Substitutions in a minibinder against a Slackia RNA methyltransferase

A lysine stands out from one strand of ribosomal RNA small subunit methyltransferase G from Slackia, with a greasy stem and a positively charged tip. A 90-residue minibinder is modelled lying alongside it. Every structure and binding effect here comes from computation, and none is measured.

Target sequence: MLPGNVLLSLVKERHMGLLADTMRSTYGIVIAPEKEKMVEDYLASVIKMNEKLNLTRIVHEQEARILHLEDSLTALPLVEDALPGRYADLGTGGGFPGIPLAIASERPTLLVDSVSKKIAAVKAMVSDLAWDSDIAYYAGRIEDLAREERNGFAVITARAVTKLVSLIELASPLLCMGGRLICYKASLGKDEVSSVQAIQKLVGMKLIASKEFALSNGDPRTLVVFERRGSASVKLPRRVGLAQHNPLA

Starting binder: SDEEEDDADRFRAALRRLGVLDVFRFYDEELTFFRADDGVLIYNLSAAARGDDENAFKLVPFPGADPDLDQVAREKAVVRGYGERARARQ

In silico complex, binder last:
Amino acid sequence: MLPGNVLLSLVKERHMGLLADTMRSTYGIVIAPEKEKMVEDYLASVIKMNEKLNLTRIVHEQEARILHLEDSLTALPLVEDALPGRYADLGTGGGFPGIPLAIASERPTLLVDSVSKKIAAVKAMVSDLAWDSDIAYYAGRIEDLAREERNGFAVITARAVTKLVSLIELASPLLCMGGRLICYKASLGKDEVSSVQAIQKLVGMKLIASKEFALSNGDPRTLVVFERRGSASVKLPRRVGLAQHNPLA
Amino acid sequence: SDEEEDDADRFRAALRRLGVLDVFRFYDEELTFFRADDGVLIYNLSAAARGDDENAFKLVPFPGADPDLDQVAREKAVVRGYGERARARQ
């Protein structure tokens, strides 16, 4: 009897399909098998590296699959429907949502984080996996990036970075006209919507949509979508730190 | 406030009883979609503002679905009332 090897094979193969099944059944999002394998391999590397570097607080495999992979991929239709061009993930941390979306969308991608050790770790993990993917890295402040890469991105994501009023100010000079900012939040209250709407035209941005849902573990999520609709009435980017510490609203 | 949190909790409970999976809001069109297992509930603020009750809040069932229309009507009233109170607080 070969139950251990056979059972392990069946369990492993079922886990390889579990993410794709969840994305399709819950969200109507199709993930190709080869892309599912790539993002699962990346998550495995993150979990292993996190034992050394504390890249994320979420280390249990099942919880990590939901809170990193499933969560990241919920924005895939919004990324795919955006204008052609480059993708940037602001405050990428352990590479989420950046890596799953880069792989699934096949967009040229820039992973951005001010913590250079996090960027170096993500770069090393991607390099070790030997992917033929167009992924680049920036260790620095978003304001400094905007001076180098003005109007350079068609789509930007941000998860757990800062308040929305600060994010639209930071993202505006990075987005091409008609470019899209997608923000990951647990919830979106009326006060934050009002604050954003009060200053969005000043920074050339427009709140166009939001989607509220629950992850497969029941955790609440909201995707908040902005579009670059015009030139800012103020000079952007402002001096490093002002968007976050002295927001326009 | 505790009253706003309690009201929000009742709203979320009504959505759960309707089996709502997603809430999509489109701010330019003032449209909100409540996707559920058996259909889509549509809230159209512009239609509501002009008194077009038929188009302000409606159910579009999926083909073959058999939704409990009495339950839908009860929970729609909760959802509509929350939306009206939330906007009045602005």
């Amino acid at each position: 009897m070969l139950p251990g090897n056979v059972l392990l094979s069946l369990v492993k193969e079922r886990h390889m399909g579990l993410l794709a099944d969840t994305m399709r059944s819950t969200y109507g999002i199709v993930i190709a098998p080869e892309k599912e394998k790539m993002v699962e391999d990346y998550l495995a590397s993150v979990i292993k590296m996190n034992e050394k570097l504390n890249l994320t607080r979420i280390v249990h495999e099942q919880e990590a699959r939901i809170l990193h992979l499933e969560d990241s991929l919920t924005a895939l239709p919004l990324v795919e429907d955006a204008l052609p061009g480059r993708y940037a993930d602001l405050g990428t941390g352990g590479g989420f949502p950046g890596i799953p979306l880069a792989i699934a969308s096949e967009r040229p991608t820039l992973l951005v984080d001010s913590v250079s050790k996090k960027i170096a770790a993500v770069k090393a993990m991607v390099s070790d996996l030997a992917w033929d993917s167009d992924i680049a890295y920036y260790a620095g402040r978003i304001e400094d990036l905007a001076r180098e890469e003005r109007n350079g991105f068609a789509v930007i994501t941000a998860r757990a970075v800062t308040k929305l009023v600060s994010l639209i100010e930071l993202a505006s000079p990075l987005l091409c006209m008609g470019g899209r900012l997608i923000c990951y939040k647990a919830s979106l209250g009326k006060d934050e919507v009002s604050s954003v709407q009060a200053i969005q035209k000043l920074v050339g941005m427009k709140l166009i949509a939001s989607k509220e849902f629950a992850l497969s573990n029941g955790d609440p999520r909201t995707l908040v979508v902005f579009e670059r609709r015009g030139s800012a009435s103020v000079k952007l980017p402002r001096r490093v730190g002002l968007a976050q510490h002295n927001p326009l609203a | 406030s505790d009253e706003e949190e309690d009201d929000a909790d009742r709203f979320r409970a009504a959505l759960r009883r309707l089996g709502v999976l997603d809430v999509f809001r489109f701010y330019d069109e003032e449209l909100t979609f409540f996707r559920a297992d058996d259909g889509v509930l549509i809230y159209n603020l512009s239609a509501a503002a002009r008194g077009d009750d038929e188009n302000a809040f409606k159910l579009v069932p999926f083909p073959g679905a058999d939704p409990d229309l009495d339950q839908v009507a009860r929970e729609k009233a909760v959802v509509r009332g929350y939306g009206e109170r939330a906007r009045a607080r602005q």

The binder's first strand and the loop after it pair with the target strand: binder V23, R25 and Y27 make backbone hydrogen bonds to target E212, S210 and I208, respectively. Each trial alters the best design so far, the incumbent, and is compared with it.

Q: Binder D22, in the first strand, rests against that lysine, target K211. Is the D22->E variant expected to keep, gain or lose binding?

A: It is predicted to gain a great deal, and becomes the incumbent. E22 still lies against K211 and adds a salt bridge, probably because the extra methylene brings its carboxylate within reach. Elsewhere, binder F26 leaves target A209, binder Y27 loses a hydrogen bond to target S210, and a like-charge approach between binder R89 and target K190 disappears.

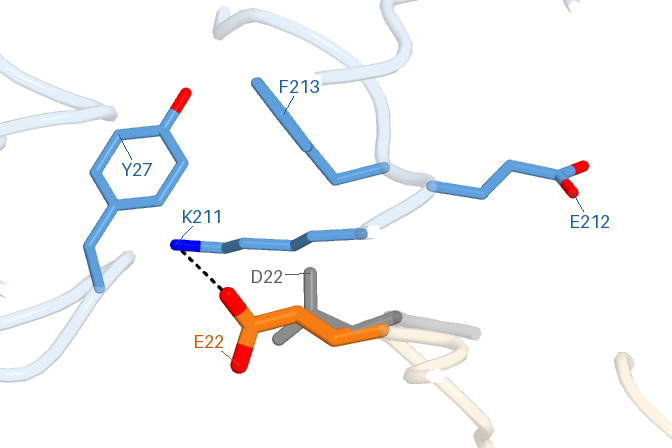
D22->E, with the old side chain in gray, the new one in orange, and target Y27, K211, E212 and F213 in blue. Dashes in these pictures mark polar contacts in a single prediction; only those that persist from model to model count as bonds in the text.

Q: Binder D6, in the first helix, has no lasting contact with the target. Were the binder to carry D6->A, how would it fare?

A: Likely far worse than the incumbent. The variant has no reliable bound position. The contacts do not explain this, though the aspartate may support the binder's own structure or charge balance.

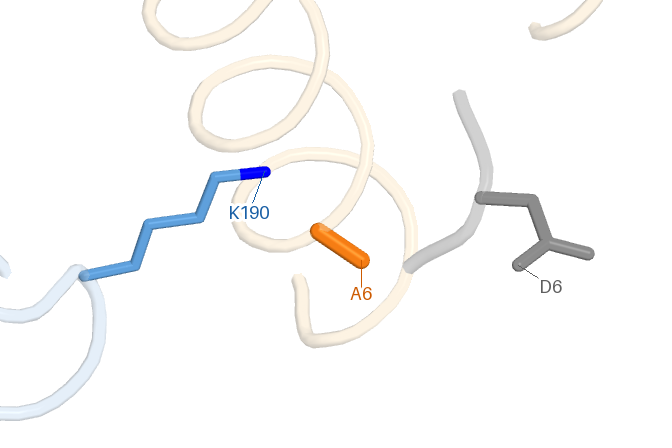
D6->A laid onto the earlier design's pose, with target K190.

Q: Binder E4, in the first helix, grazes target K190, while binder E22 bridges to target K211. Following E4->K/E22->F, how does binding compare?

A: It is predicted to be much weaker, with no convincing complex. Phenylalanine cannot form the salt bridge, and a lysine near K190 could be repelled. Either substitution might be responsible.

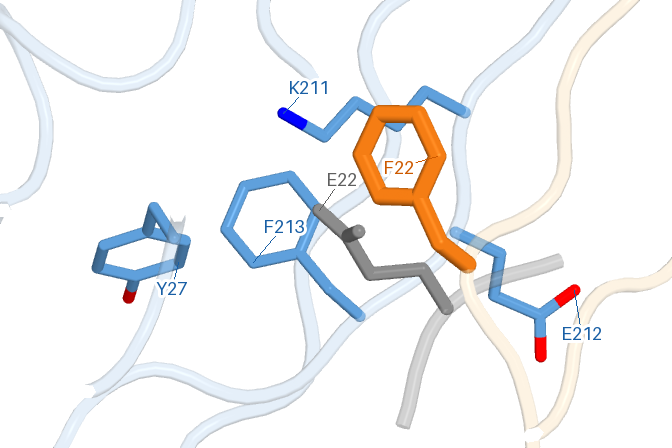
E22->F laid onto the earlier design's pose, with target Y27, K211, E212 and F213.

Q: Binder F24, in the first strand, also leans on target K211. Does F24->Y improve or worsen binding?

A: It improves predicted binding, so Y24 joins E22 in the incumbent. The ring stays against K211, and binder R12 gains a salt bridge to target E212. Tyrosine keeps an aromatic face for the lysine, and its hydroxyl may suit these polar surroundings.

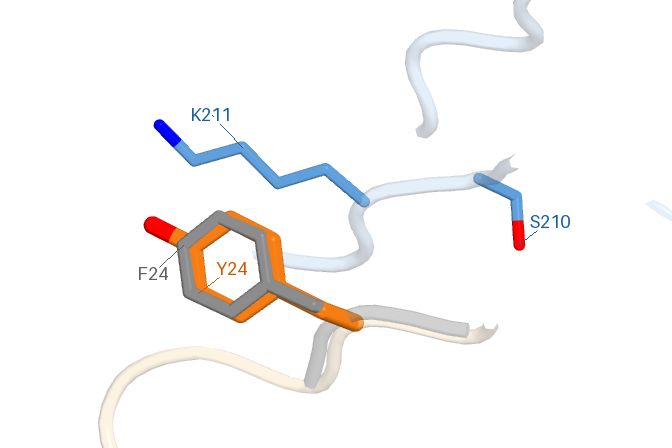
F24->Y beside target S210 and K211.

Q: Binder E22 touches target K211 and pairs with its charge. Should we expect E22->D to keep, gain or lose binding?

A: Expect a large loss. The binder can no longer be placed with confidence. Both acids carry the same charge, so, as in the first trial, reach seems to be what separates them.

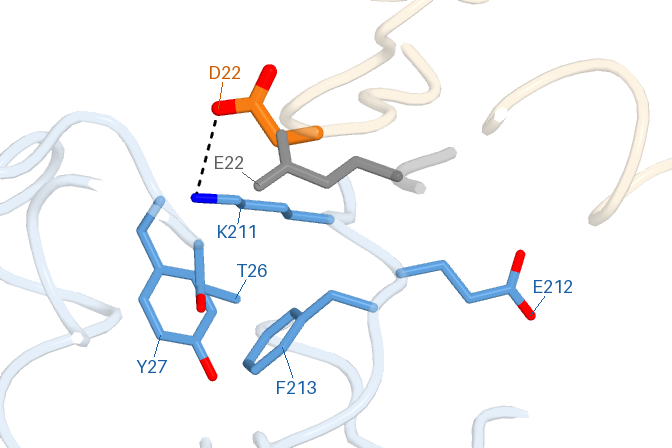
E22->D near target T26, Y27, K211, E212 and F213.

Q: Binder D28, in the loop after the first strand, forms salt bridges with target K206 and R229. How would a binder carrying D28->E fare?

A: Likely worse than the incumbent. E28 keeps the bridge to R229 but merely rests against K206. The binder shifts, its Y27 gains packing and a hydrogen bond with target S210, and its R12 parts from target E212. The shorter acid appears to fit this pair of positive charges better.

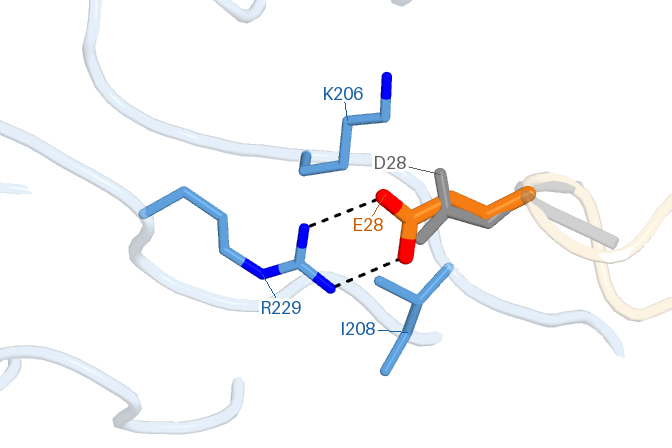
D28->E with target K206, I208 and R229.

Q: Binder E22 pairs with target K211, and binder D28 with target K206 and R229. After E22->D/D28->E swaps the two acids, how does binding compare?

A: It is computed to be far weaker, and no dependable pose emerges. Each substitution is already unfavorable alone. Net charge is unchanged, which suggests that the placement of each carboxylate matters.

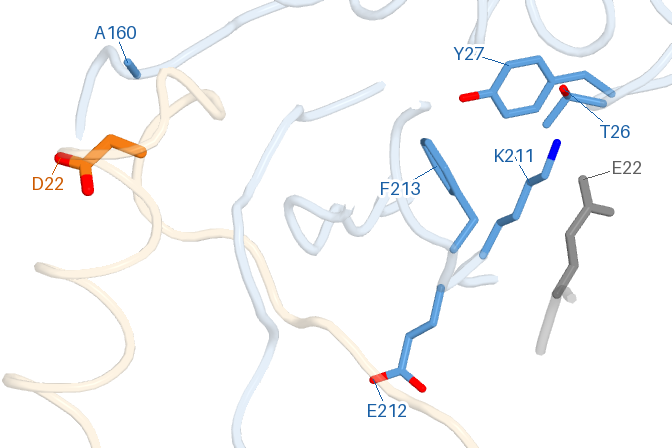
E22->D from the double variant laid onto the earlier design's pose, with target residues including Y27, K211 and F213.

Q: Binder Y24 contacts target K211. Binder Y27, in the loop, covers target L207, I208 and A209 and has a backbone hydrogen bond to I208. Does Y24->W/Y27->P help or hurt?

A: It hurts predicted binding badly. W24 touches target L78 as well as K211, but P27 retains only L207. The binder shifts, with its F26 regaining target A209 and its R12 losing target E212. Proline, lacking both an aromatic ring and a backbone NH, is the likelier cause, although this trial does not separate the two.

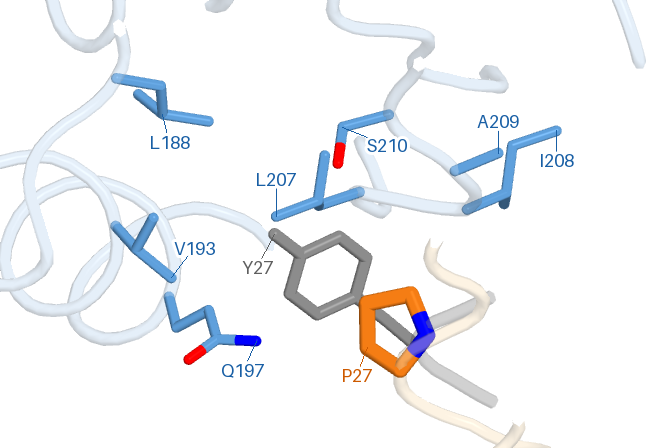
Y27->P among target L188, V193, Q197 and L207 through S210.

Q: Binder R12 reaches from the first helix to form a salt bridge with target E212. Is R12->K expected to keep, gain or lose binding?

A: It is expected to lose heavily. K12 finds no stable partner on the target, though binder F26 picks up target A209. In this incumbent, the shorter lysine seems unable to hold the bridge.

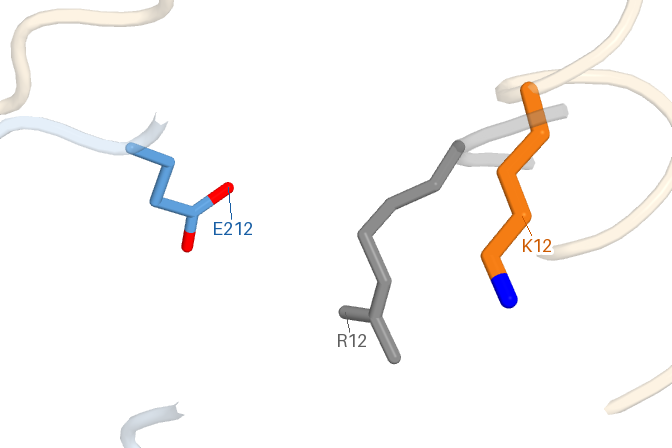
R12->K with target E212.

Q: Binder R25, in the first strand, bonds backbone to backbone with target S210, and binder D28 pairs with target K206 and R229. Were the binder to carry R25->Q/D28->L, how would it do?

A: Likely far worse, with its placement on the target left uncertain. Leucine cannot replace the aspartate's salt bridges, and glutamine removes a positive charge near target E212. Both may contribute.

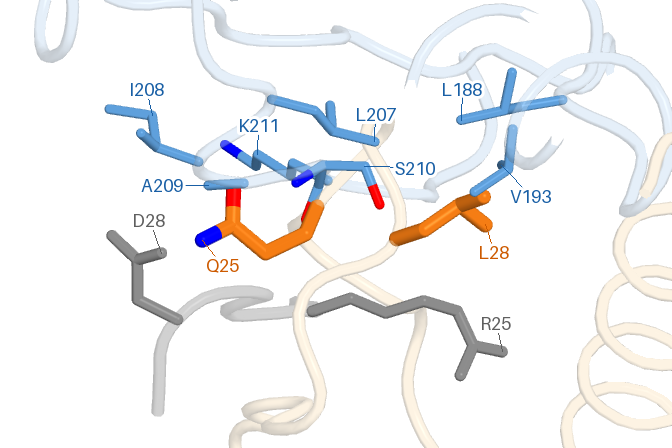
R25->Q/D28->L laid onto the earlier design's pose, with target L188, V193 and L207 through K211.

Q: The only steady contact of binder R25 in this incumbent is that backbone bond to target S210. Following R25->S alone, how does binding compare?

A: It is predicted to be much poorer, and no clear bound arrangement appears. Serine could make the same backbone bond, so the side chain probably matters. Arginine may steady the strand or attract target E212, its salt bridge partner in the starting design.

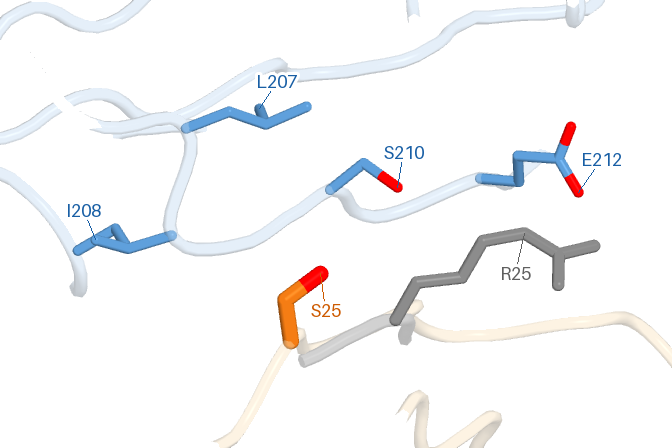
R25->S laid onto the earlier design's pose, with target L207, I208, S210 and E212.

Q: Binder Y24 lies against target K211, while binder E75, in the third helix, has no regular target contact. Does Y24->W/E75->L improve or worsen binding?

A: It improves modelled binding, and both substitutions enter the incumbent. W24 spans target L78 and K211, binder F26 settles on target A209, and L75 stays out of the interface. The larger ring reaching a hydrophobic leucine is a plausible reason, but an indirect effect of L75 cannot be excluded. The result also strengthens the case against proline in Y24->W/Y27->P.

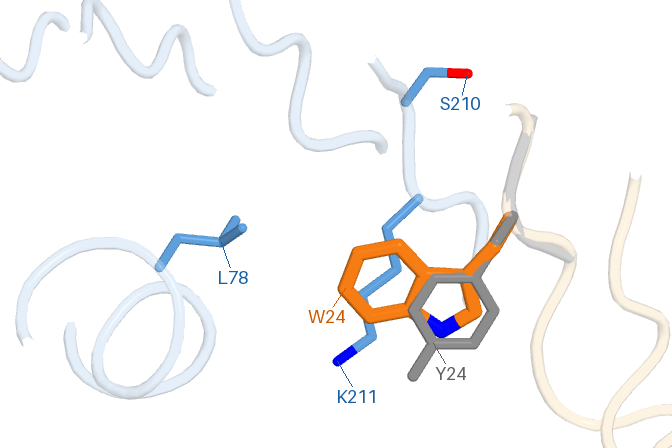
Y24->W with target L78, S210 and K211.

Q: Binder V23, in the first strand, shares a backbone hydrogen bond with target E212. Should V23->T keep, gain or lose binding?

A: The prediction is a large loss. The binder moves, T23 has no lasting target contact, and binder R25 loses the salt bridge to E212 that it has in this incumbent. Threonine is close to valine in shape, so its polar hydroxyl may be what unsettles the strand.

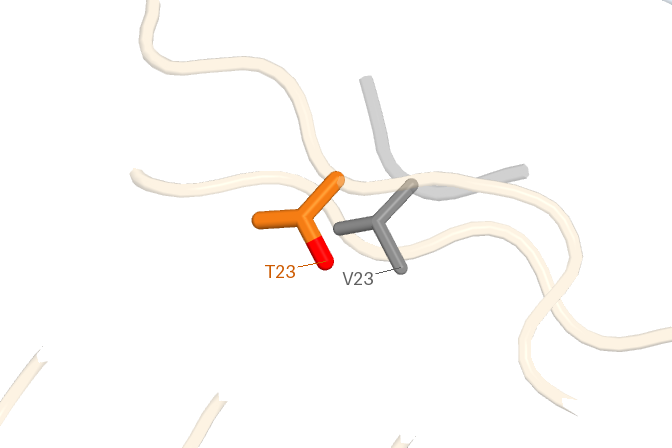
V23->T with the old binder laid onto the new pose, and no target residue close enough to draw.

Q: Binder Y27 lies across target L207, I208 and A209 and bonds to the I208 backbone. How would the binder fare with Y27->G?

A: Likely far worse, with no trustworthy pose. Glycine removes the ring and makes the backbone more flexible, which probably costs both the packing and the hold on I208.

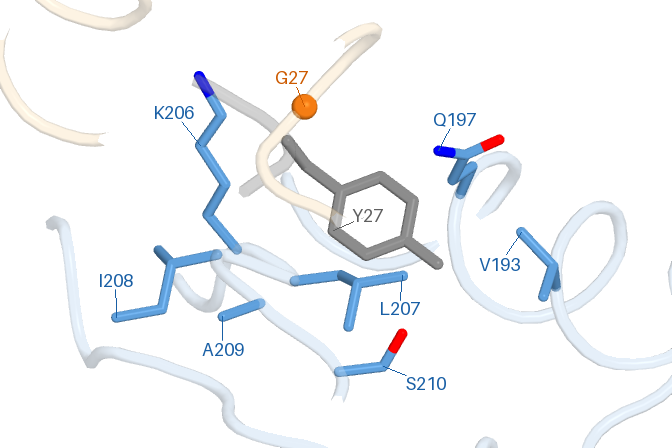
Y27->G with target V193, Q197 and K206 through S210.

Q: Binder R35, in the second strand, donates a hydrogen bond to the backbone of target T26, in a helix. Following R35->K, how does binding compare?

A: It is predicted to be comparable, and the incumbent keeps R35. K35 gives up the hydrogen bond and only brushes target Y27, suggesting that this bond contributes little.

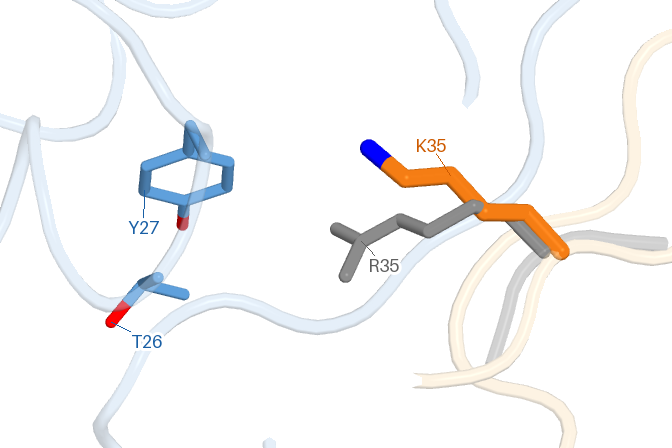
R35->K beside target T26 and Y27.

Q: Binder R12 still bridges to target E212, now in an incumbent carrying W24 and L75. Does R12->K improve or worsen binding here?

A: Neither, as the prediction looks neutral, and R12 stays. K12 makes only glancing contact with E212. The same substitution is costly in the earlier incumbent, so the added packing in this one may make the bridge less necessary.

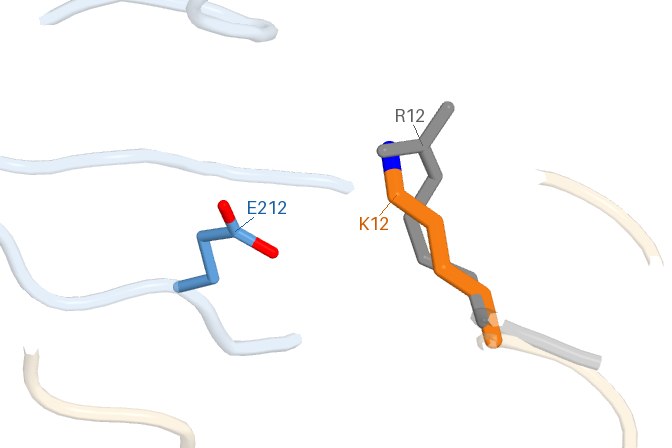
R12->K in the later trial, with target E212.

Q: Binder Y82, in the third helix, makes no consistent target contact. Is Y82->F expected to keep, gain or lose binding?

A: It is likely to keep it, and the incumbent is unchanged. F82 also stays clear of the target, so the hydroxyl appears to have no job at the interface.

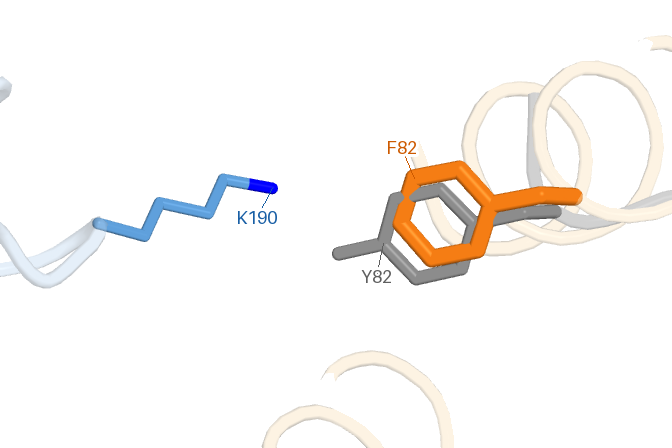
Y82->F with target K190.

Q: Binder W24 rests on target L78 and K211. Were the binder to carry W24->A, how would it fare?

A: Likely far worse, with no well-defined complex. A methyl group presumably cannot cover the surface that an aromatic ring does. This supports a large side chain here, without settling how much tryptophan adds over tyrosine.

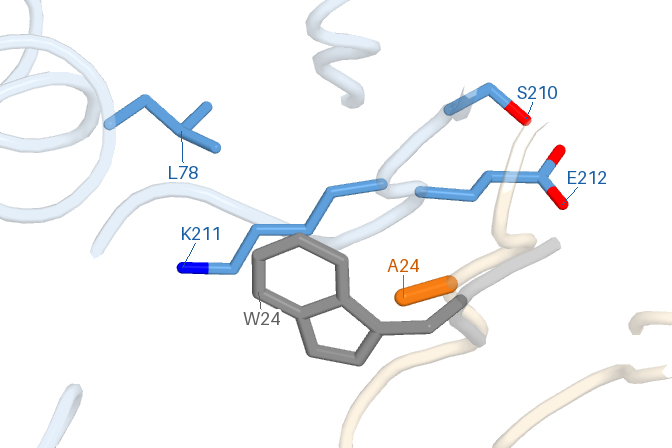
W24->A laid onto the earlier design's pose, with target L78, S210, K211 and E212.

The best design overall carries D22->E/F24->W/E75->L. It has a confidently modelled interface and is predicted to bind far better than the start.

Final binder: SDEEEDDADRFRAALRRLGVLEVWRFYDEELTFFRADDGVLIYNLSAAARGDDENAFKLVPFPGADPDLDQVARLKAVVRGYGERARARQ

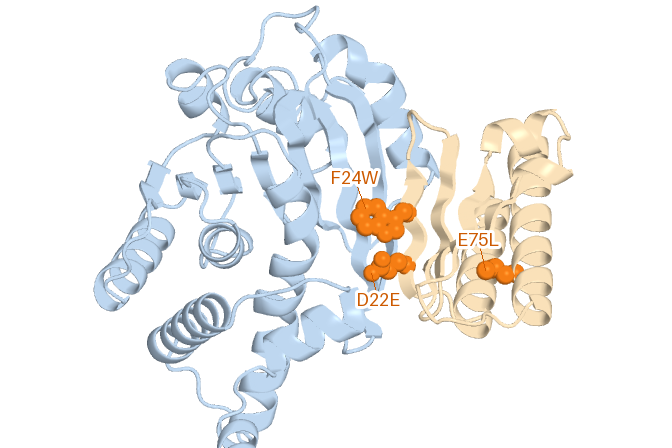
The whole final complex, with the target in pale blue, the binder in pale orange, and the side chains that differ from the start as orange spheres.

Against this target, the predictions favor a binder that pairs its backbone with the strand from I208 to E212, with binder positions 22 to 28 carrying the interface. Target K211 is best served by glutamate at binder position 22 for its charge and an aromatic ring at 24 for packing. Tyrosine outperforms phenylalanine there, and the best design has tryptophan, which also reaches target L78. The favored binder keeps valine at 23, arginine at 25 near target E212, tyrosine at 27 over target L207 to A209, and aspartate at 28 for target K206 and R229.

Farther out on the binder, arginine is the safer choice at 12, though its value depends on the rest of the design, while lysine at 35 and phenylalanine at 82 are tolerated. The predictions argue against changing the length of the acid at 22 or 28, putting threonine at 23, shrinking 24 or 25, and placing glycine or, probably, proline at 27. They also favor keeping binder D6, even though it has no steady contact with the target.